The target was the UPF0122 protein GX299_10675: MDDILELTLLYDFYGELLTQKQKLVYEMYYQNDLSLSEIGQELSVSRQAVRDQLKRTEGILYGYEQKLQLVSRFLQQQRAVRQMKHMIEELEKQYSLSEEGIAALEKIKGIADEILE

The starting antibody Fv, with its heavy chain (HC) and light chain (LC) each numbered sequentially, was: VH: EVQLLESGGGLVQPGGSLRLSCAASGFTFSSYAMSWVRQAPGKGLEWVSSIRKDGSSGYYADSVKGRFTISRDNSKNTLYLQMNSLRAEDTAVYYCARNLESERRVRYEFDVWGQGTTVTVSS VL: QAVLTQPASLSASPGASASLTCTLRSGINVRVYKIYWYQQKPGSPPQYLLRYASDSSKQQGSGVPSRFSGSKDASANAGILLISGLQSEDEADYYCMIGNNREAVFGGGTKLTVL

Backbone model:
Amino acid sequence: MDDILELTLLYDFYGELLTQKQKLVYEMYYQNDLSLSEIGQELSVSRQAVRDQLKRTEGILYGYEQKLQLVSRFLQQQRAVRQMKHMIEELEKQYSLSEEGIAALEKIKGIADEILE
Amino acid sequence: EVQLLESGGGLVQPGGSLRLSCAASGFTFSSYAMSWVRQAPGKGLEWVSSIRKDGSSGYYADSVKGRFTISRDNSKNTLYLQMNSLRAEDTAVYYCARNLESERRVRYEFDVWGQGTTVTVSS
Amino acid sequence: QAVLTQPASLSASPGASASLTCTLRSGINVRVYKIYWYQQKPGSPPQYLLRYASDSSKQQGSGVPSRFSGSKDASANAGILLISGLQSEDEADYYCMIGNNREAVFGGGTKLTVL
Repeated sequence: MDDILELTLLYDFYGELLTQKQKLVYEMYYQNDLSLSEIGQELSVSRQAVRDQLKRTEGILYGYEQKLQLVSRFLQQQRAVRQMKHMIEELEKQYSLSEEGIAALEKIKGIADEILE
Repeated sequence: EVQLLESGGGLVQPGGSLRLSCAASGFTFSSYAMSWVRQAPGKGLEWVSSIRKDGSSGYYADSVKGRFTISRDNSKNTLYLQMNSLRAEDTAVYYCARNLESERRVRYEFDVWGQGTTVTVSS
Repeated sequence: QAVLTQPASLSASPGASASLTCTLRSGINVRVYKIYWYQQKPGSPPQYLLRYASDSSKQQGSGVPSRFSGSKDASANAGILLISGLQSEDEADYYCMIGNNREAVFGGGTKLTVL
């Protein structure tokens, strides 16, 4: 699993539970690509203090996920919907469907696409 | 000499599809992230999509999400943009641009641009 | 409300300075973003000018003269492109841009006229 992708999802689900200082430093580093030194300069702290704060913030986000499992559940739902979409596509290959049948399956795939977005 | 050359633009009806290509030369293509930026006639710049150097992740503007797909073939030094369900508002010059990449994400210094390819979506 | 707002036009005399502003929407803090600047002349693709996060974190584009510089005005929530010693060749459209891990957004552009 890409650690950057995982942290992005953790922040999407739990970021509002962080303090304003934690959110600011996390956003500067992970979202806006500021270096540890640049963040330290902006906040008048050492680059190591920034690194330590990021590590603590990451630990907090993982702690929320350990208890709440929202990211895990989201990923499971995403996989299930993709599998459903694949099964619909296999049905379209295996059977000669009426125009009504094709239209119905396209509507279902449309719903799946809305969920996957 | 570092160059980007777009192709594949043209006239298409609403709902149609086009595939744009961008041929890269003069640099190590696989070392850079790549982007598409468009400009409607008489309008400003609009970022469309970016892709990481290894092709692992693509990012999209909300206006094109679900309709456009960015991809790349590092063995052919070529960037692609598959455009489906085209709308009149997609009419623009489409620029290919090179950008750097950090460990965390693509960077937005677009330091090399192509000359653009024109897409016109009209009935 | 647009994410980035630039004035549509600006005029200045040769040899003078031009200060082009790029204001971020309320709720988006200029302090935490790198501000990117691009120049576009008629009939040409854009050209990267510079990126500014702070005086200790900035980058000039290749071949871009030092008379182009960036700064921020935190009280106005804005990025600023300063062009000093204006020359006729500086007449162009100028775009600011910010980006994060999900998207990038350009401002609407400022047409700079050198009279």

All structures and binding outcomes described here were computed, and none was measured.

## Mutant 1: LC V32A/S54T

As a result of LC V32A/S54T, predicted affinity increased. In CDR-L1, alanine gave up valine's packing against target L24 and M28 but kept the backbone hydrogen bond to N32. In CDR-L2, where serine had lacked a stable partner, threonine lay against target E38, Q41 and E42 and hydrogen-bonded to Q41. LC A53 also met target E38, while LC R51 and framework residue LC K72 formed salt bridges with target E38 and E42, respectively. Both changes were carried forward as the baseline, the best design so far.

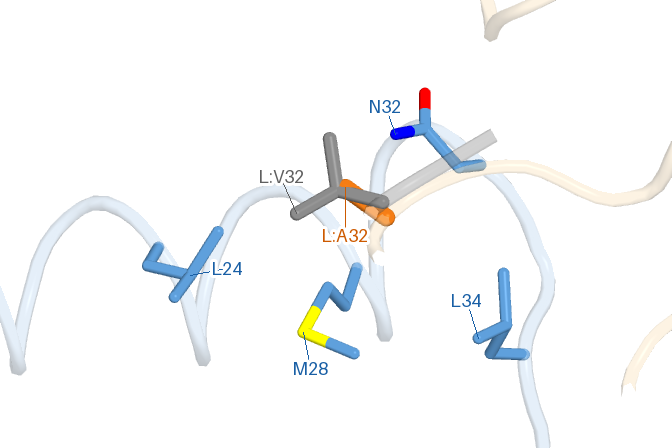
LC V32A is shown with the old side chain in gray, the new one in orange, and target L24, M28, N32 and L34 in blue. Throughout, dashed lines are the polar contacts of just the one model drawn; the text goes by what most predictions agree on, which may be fewer bonds.

## Mutant 2: LC A53K

With LC A53K in place, the binder was predicted to fall far short of the baseline. Alanine had rested against target E38, whereas the lysine mutant could not be placed reliably. Despite its complementary charge, lysine may have been too long for the site. Alanine stayed.

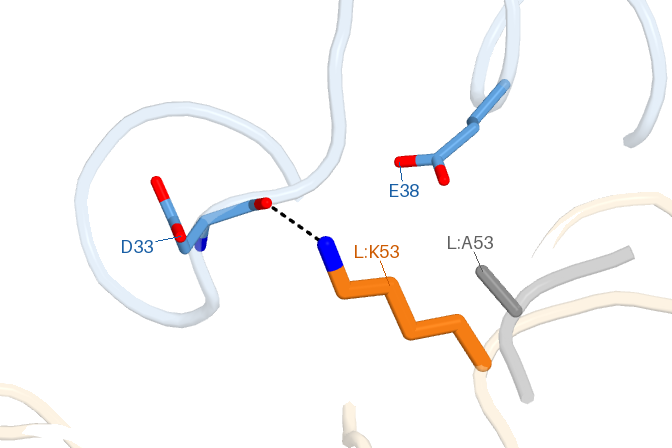
LC A53K is shown with target D33 and E38.

## Mutant 3: LC S57R

With LC S57R, the modelled binder gripped the target much worse, and the change was dropped. This CDR-L2 serine had touched target E38 and hydrogen-bonded to it. No dependable arrangement emerged for arginine, whose bulk possibly disrupted a close approach suited to a small hydroxyl group.

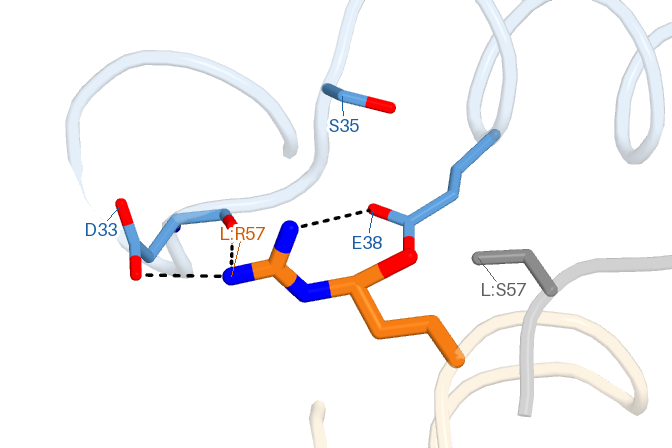
LC S57R is shown with target D33, S35 and E38.

## Mutant 4: LC Y33E/N101H

The LC Y33E/N101H mutant was expected to bind less tightly than the baseline. Glutamate exchanged tyrosine's packing against target N32 for a hydrogen bond. In CDR-L3, histidine preserved the contacts with target Q31 but only touched T8, to which asparagine had hydrogen-bonded. HC R52 lost its salt bridge to target D2, and LC R51 and A53 lost target E38. Either change could have been responsible, and neither was kept.

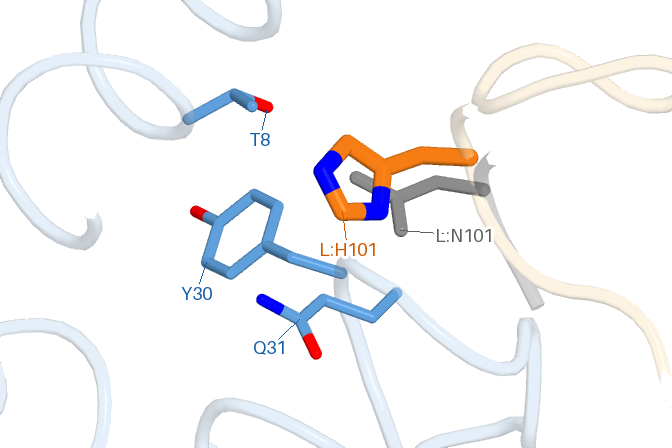
LC N101H is shown with target T8, Y30 and Q31.

## Mutant 5: HC R104L

After HC R104L, computed affinity held about level. Like arginine, leucine at this CDR-H3 position lay against target I4, Y29 and Y30, but it lacked the hydrogen bonds to Y29 and the salt bridge to D33. Nonpolar contact may therefore have been the position's main contribution. The baseline retained arginine.

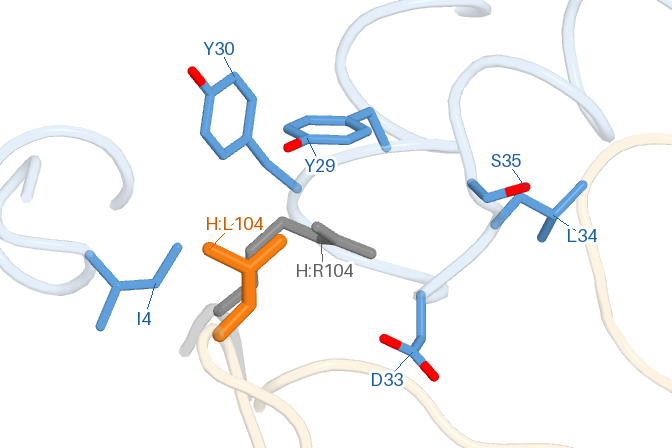
HC R104L is shown with target residues including I4, Y29, Y30 and D33.

## Mutant 6: LC A32V/N100S

With LC A32V/N100S in place, the modelled binder appeared to underperform the baseline, which stood. Valine regained target L24 and M28, while serine only grazed Q31, against which asparagine had packed. Target E42 lost a backbone hydrogen bond from LC R31 and its salt bridge with LC K72. The restored hydrophobic contact apparently could not offset these losses.

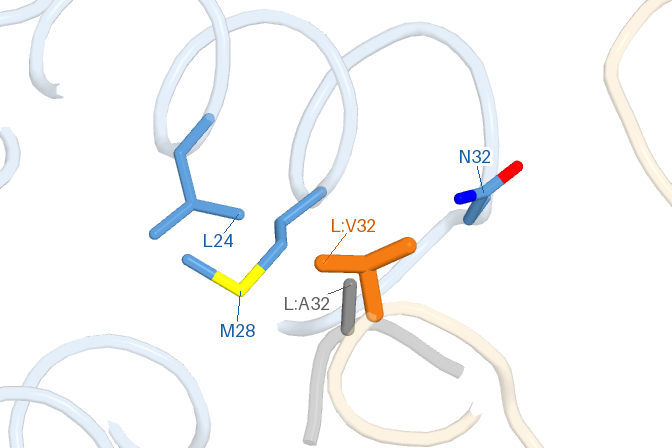
LC A32V is shown with target L24, M28 and N32.

## Mutant 7: HC N99D

With HC N99D, the binder was predicted to grip the target better, and it became the baseline. Neither residue at this CDR-H3 position touched the target consistently. Elsewhere, the salt bridges from HC R52 to target D2 and from LC R51 to target E38 disappeared, as did packing between LC T54 and target E38. The contacts did not explain the gain.

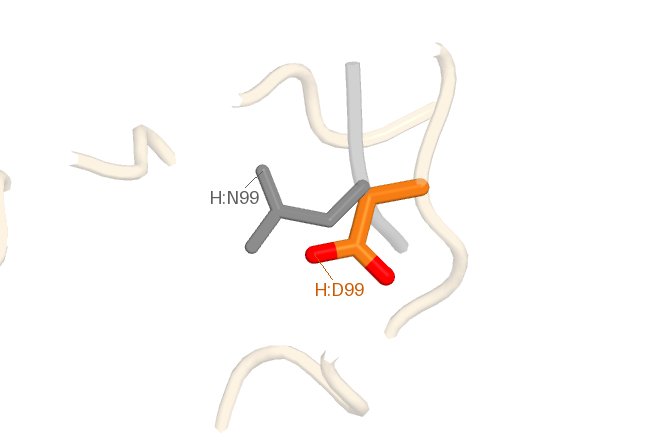
HC N99D is shown with no target residue near enough to draw.

## Mutant 8: LC T54S

Taken alone, LC T54S was expected to loosen binding, so threonine stayed. Serine preserved the hydrogen bond to target Q41 but no longer packed against it. Packing also lapsed between LC K34 and target D33, and between LC A53 and target E38. Threonine's extra methyl group probably helped seat the loop against the target helix.

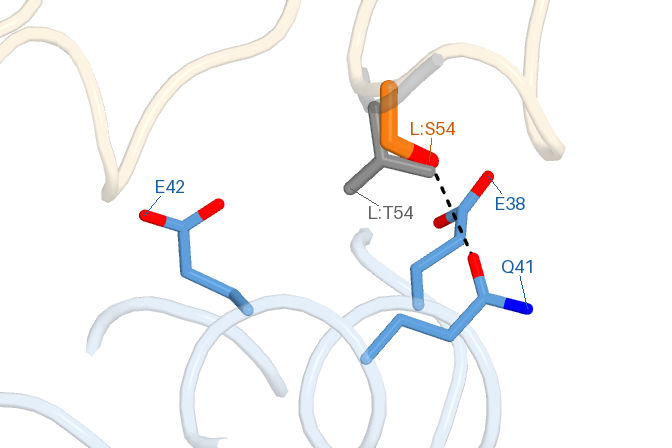
LC T54S is shown with target E38, Q41 and E42.

## Mutant 9: LC R31H

Following LC R31H, predicted affinity was little altered. This CDR-L1 arginine had engaged target E42 through packing, a salt bridge and a hydrogen bond to its backbone. Histidine still packed and hydrogen-bonded there, suggesting that the salt bridge was dispensable. The baseline kept arginine.

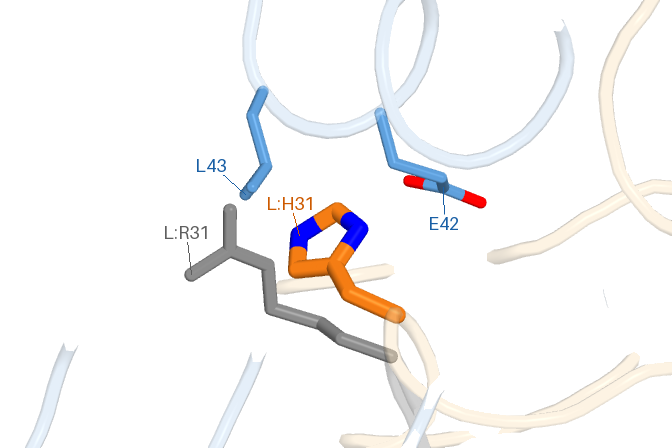
LC R31H is shown with target E42 and L43.

## Mutant 10: LC K34R/N101I

With LC K34R/N101I in place, the binder was computed to trail the baseline. In CDR-L1, arginine maintained lysine's bonds to target D33 and contact with L34, lost the packing against D33, and added a salt bridge to E38. Isoleucine held target Q31 and also reached I4 and T8. These added contacts left the decline unexplained, and both changes were set aside.

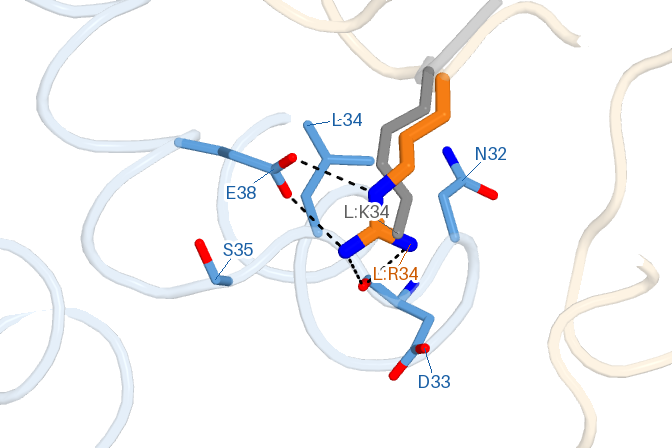
LC K34R is shown with target N32, D33, L34, S35 and E38.

## Mutant 11: HC E103I

With HC E103I, the modelled grip was about the same. The CDR-H3 glutamate had hydrogen-bonded to target Y29, whereas isoleucine merely brushed I4. LC T54 regained target E38. The lost bond was perhaps either minor or compensated, and glutamate remained in the baseline.

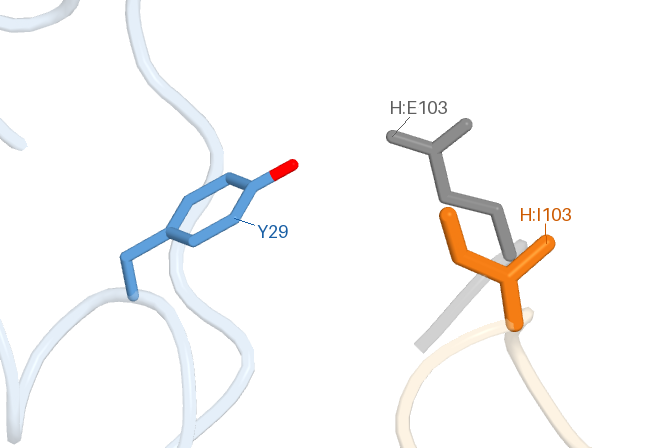
HC E103I is shown with target Y29.

## Mutant 12: LC Y33Q

On its own, LC Y33Q was predicted to weaken binding, and it was not kept. Tyrosine had lain against target N32, which glutamine scarcely reached. HC R105 lost its bond to that residue's backbone, and HC R104 and LC R31 lost packing against target Y30 and E42, respectively. New contacts with target I4, T8 and L24 apparently could not replace the support of the aromatic ring.

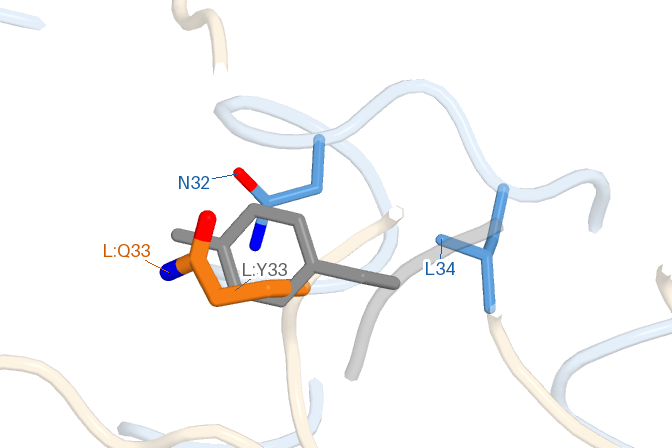
LC Y33Q is shown with target N32 and L34.

## Mutant 13: LC S56A/N101I

As a result of LC S56A/N101I, computed affinity decreased, and the baseline stood. Alanine removed a CDR-L2 hydroxyl that had hydrogen-bonded to target Q41. Isoleucine reproduced asparagine's packing and backbone bond with target Q31. The missing hydroxyl was a plausible cause, but its effect was not separated from that of isoleucine.

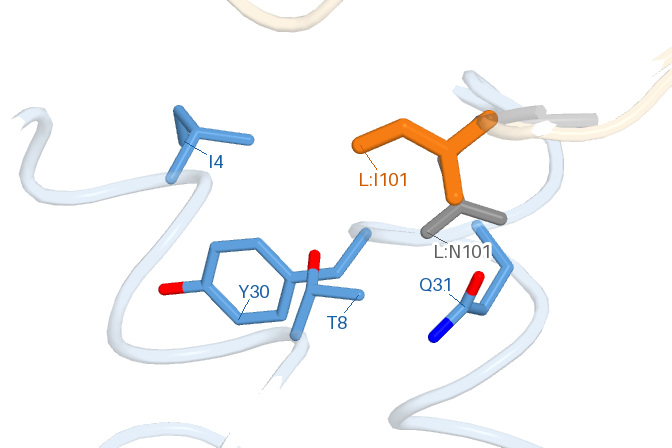
LC N101I is shown with target I4, T8, Y30 and Q31.

## Mutant 14: LC A53V

With LC A53V in place, the binder was predicted to outbind the baseline, and replaced it. Valine kept alanine's contact with target E38 and extended to L34. A compact hydrophobic branch probably filled space beside that leucine, at a site where the long, charged lysine had fared much worse.

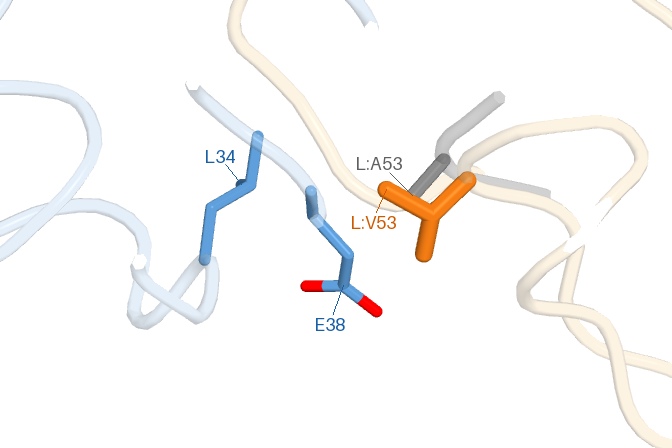
LC A53V is shown with target L34 and E38.

## Mutant 15: LC T54S/N101I

With LC T54S/N101I, the modelled binder gripped less well, and neither change was retained. Threonine had packed against target Q41 and E42 and hydrogen-bonded to Q41, which serine only skimmed. Isoleucine preserved the contacts with target Q31. The decline agreed with that for LC T54S alone, leaving isoleucine's share uncertain.

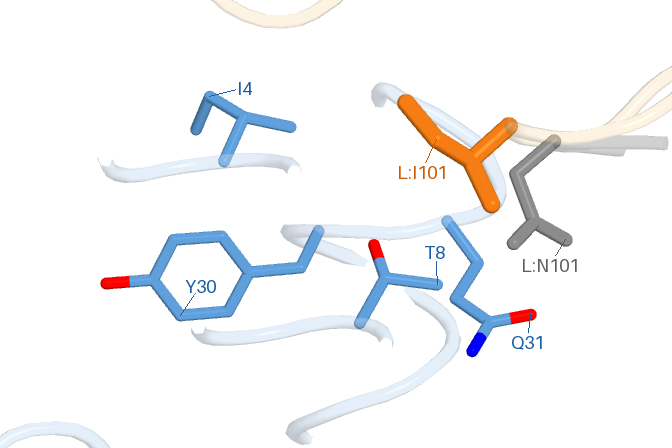
LC N101I is shown with target I4, T8, Y30 and Q31.

## Mutant 16: HC E103I/LC R31H

The HC E103I/LC R31H mutant was expected to bind about as tightly as the baseline, which stayed in place. HC position 103 had only glancing target contact before and after, while histidine again touched and hydrogen-bonded to target E42 without arginine's salt bridge. Two individually neutral changes thus remained neutral together.

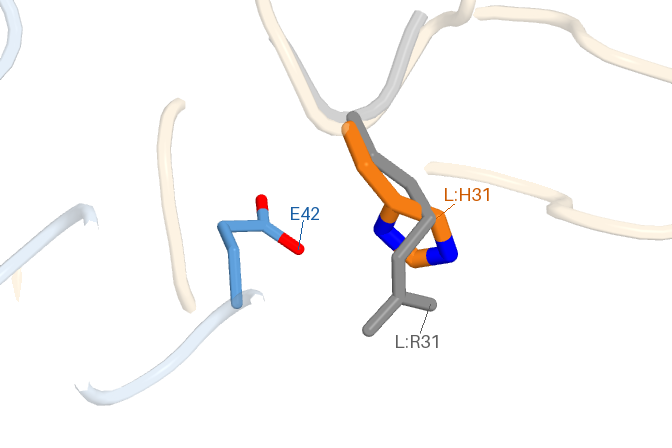
LC R31H is shown with target E42.

## What the predictions favored

The best design was mutant 14, carrying HC N99D and LC V32A/A53V/S54T. It was predicted to bind far better than the start, with moderate confidence in the modelled interface.

Its sequence was: VH: EVQLLESGGGLVQPGGSLRLSCAASGFTFSSYAMSWVRQAPGKGLEWVSSIRKDGSSGYYADSVKGRFTISRDNSKNTLYLQMNSLRAEDTAVYYCARDLESERRVRYEFDVWGQGTTVTVSS VL: QAVLTQPASLSASPGASASLTCTLRSGINVRAYKIYWYQQKPGSPPQYLLRYVTDSSKQQGSGVPSRFSGSKDASANAGILLISGLQSEDEADYYCMIGNNREAVFGGGTKLTVL

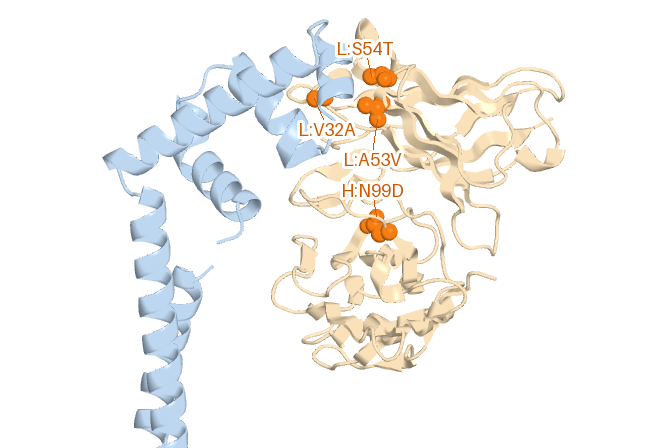
The whole final complex is shown with the target in pale blue, the binder in pale orange and the side chains that differ from the start as orange spheres.

The predictions favored a binder that surrounded target D33 with polar and basic partners (HC S102, R104 and R107, and LC K34) and hydrogen-bonded to the neighboring backbone through HC R105 and LC N101. Further salt bridges joined LC R102 to target D12, and LC R31 and K72 to target E42. Not every charge seemed necessary, since leucine served at HC 104, isoleucine at HC 103 and histidine at LC 31. Aspartate was preferred at HC 99 without any steady target contact.

Against target L34, E38, Q41 and E42, the predictions favored compact side chains: valine at LC 53, threonine at LC 54 and serine at LC 57. Beside target N32, they preferred the aromatic LC Y33 to glutamine. Alanine at LC 32, lysine at LC 34, serine at LC 56 and asparagine at LC 100 and 101 were the safer choices, although the evidence came only from paired changes. The clearest thing to avoid was a long, basic side chain at LC 53 or 57, even with the acidic target E38 close by.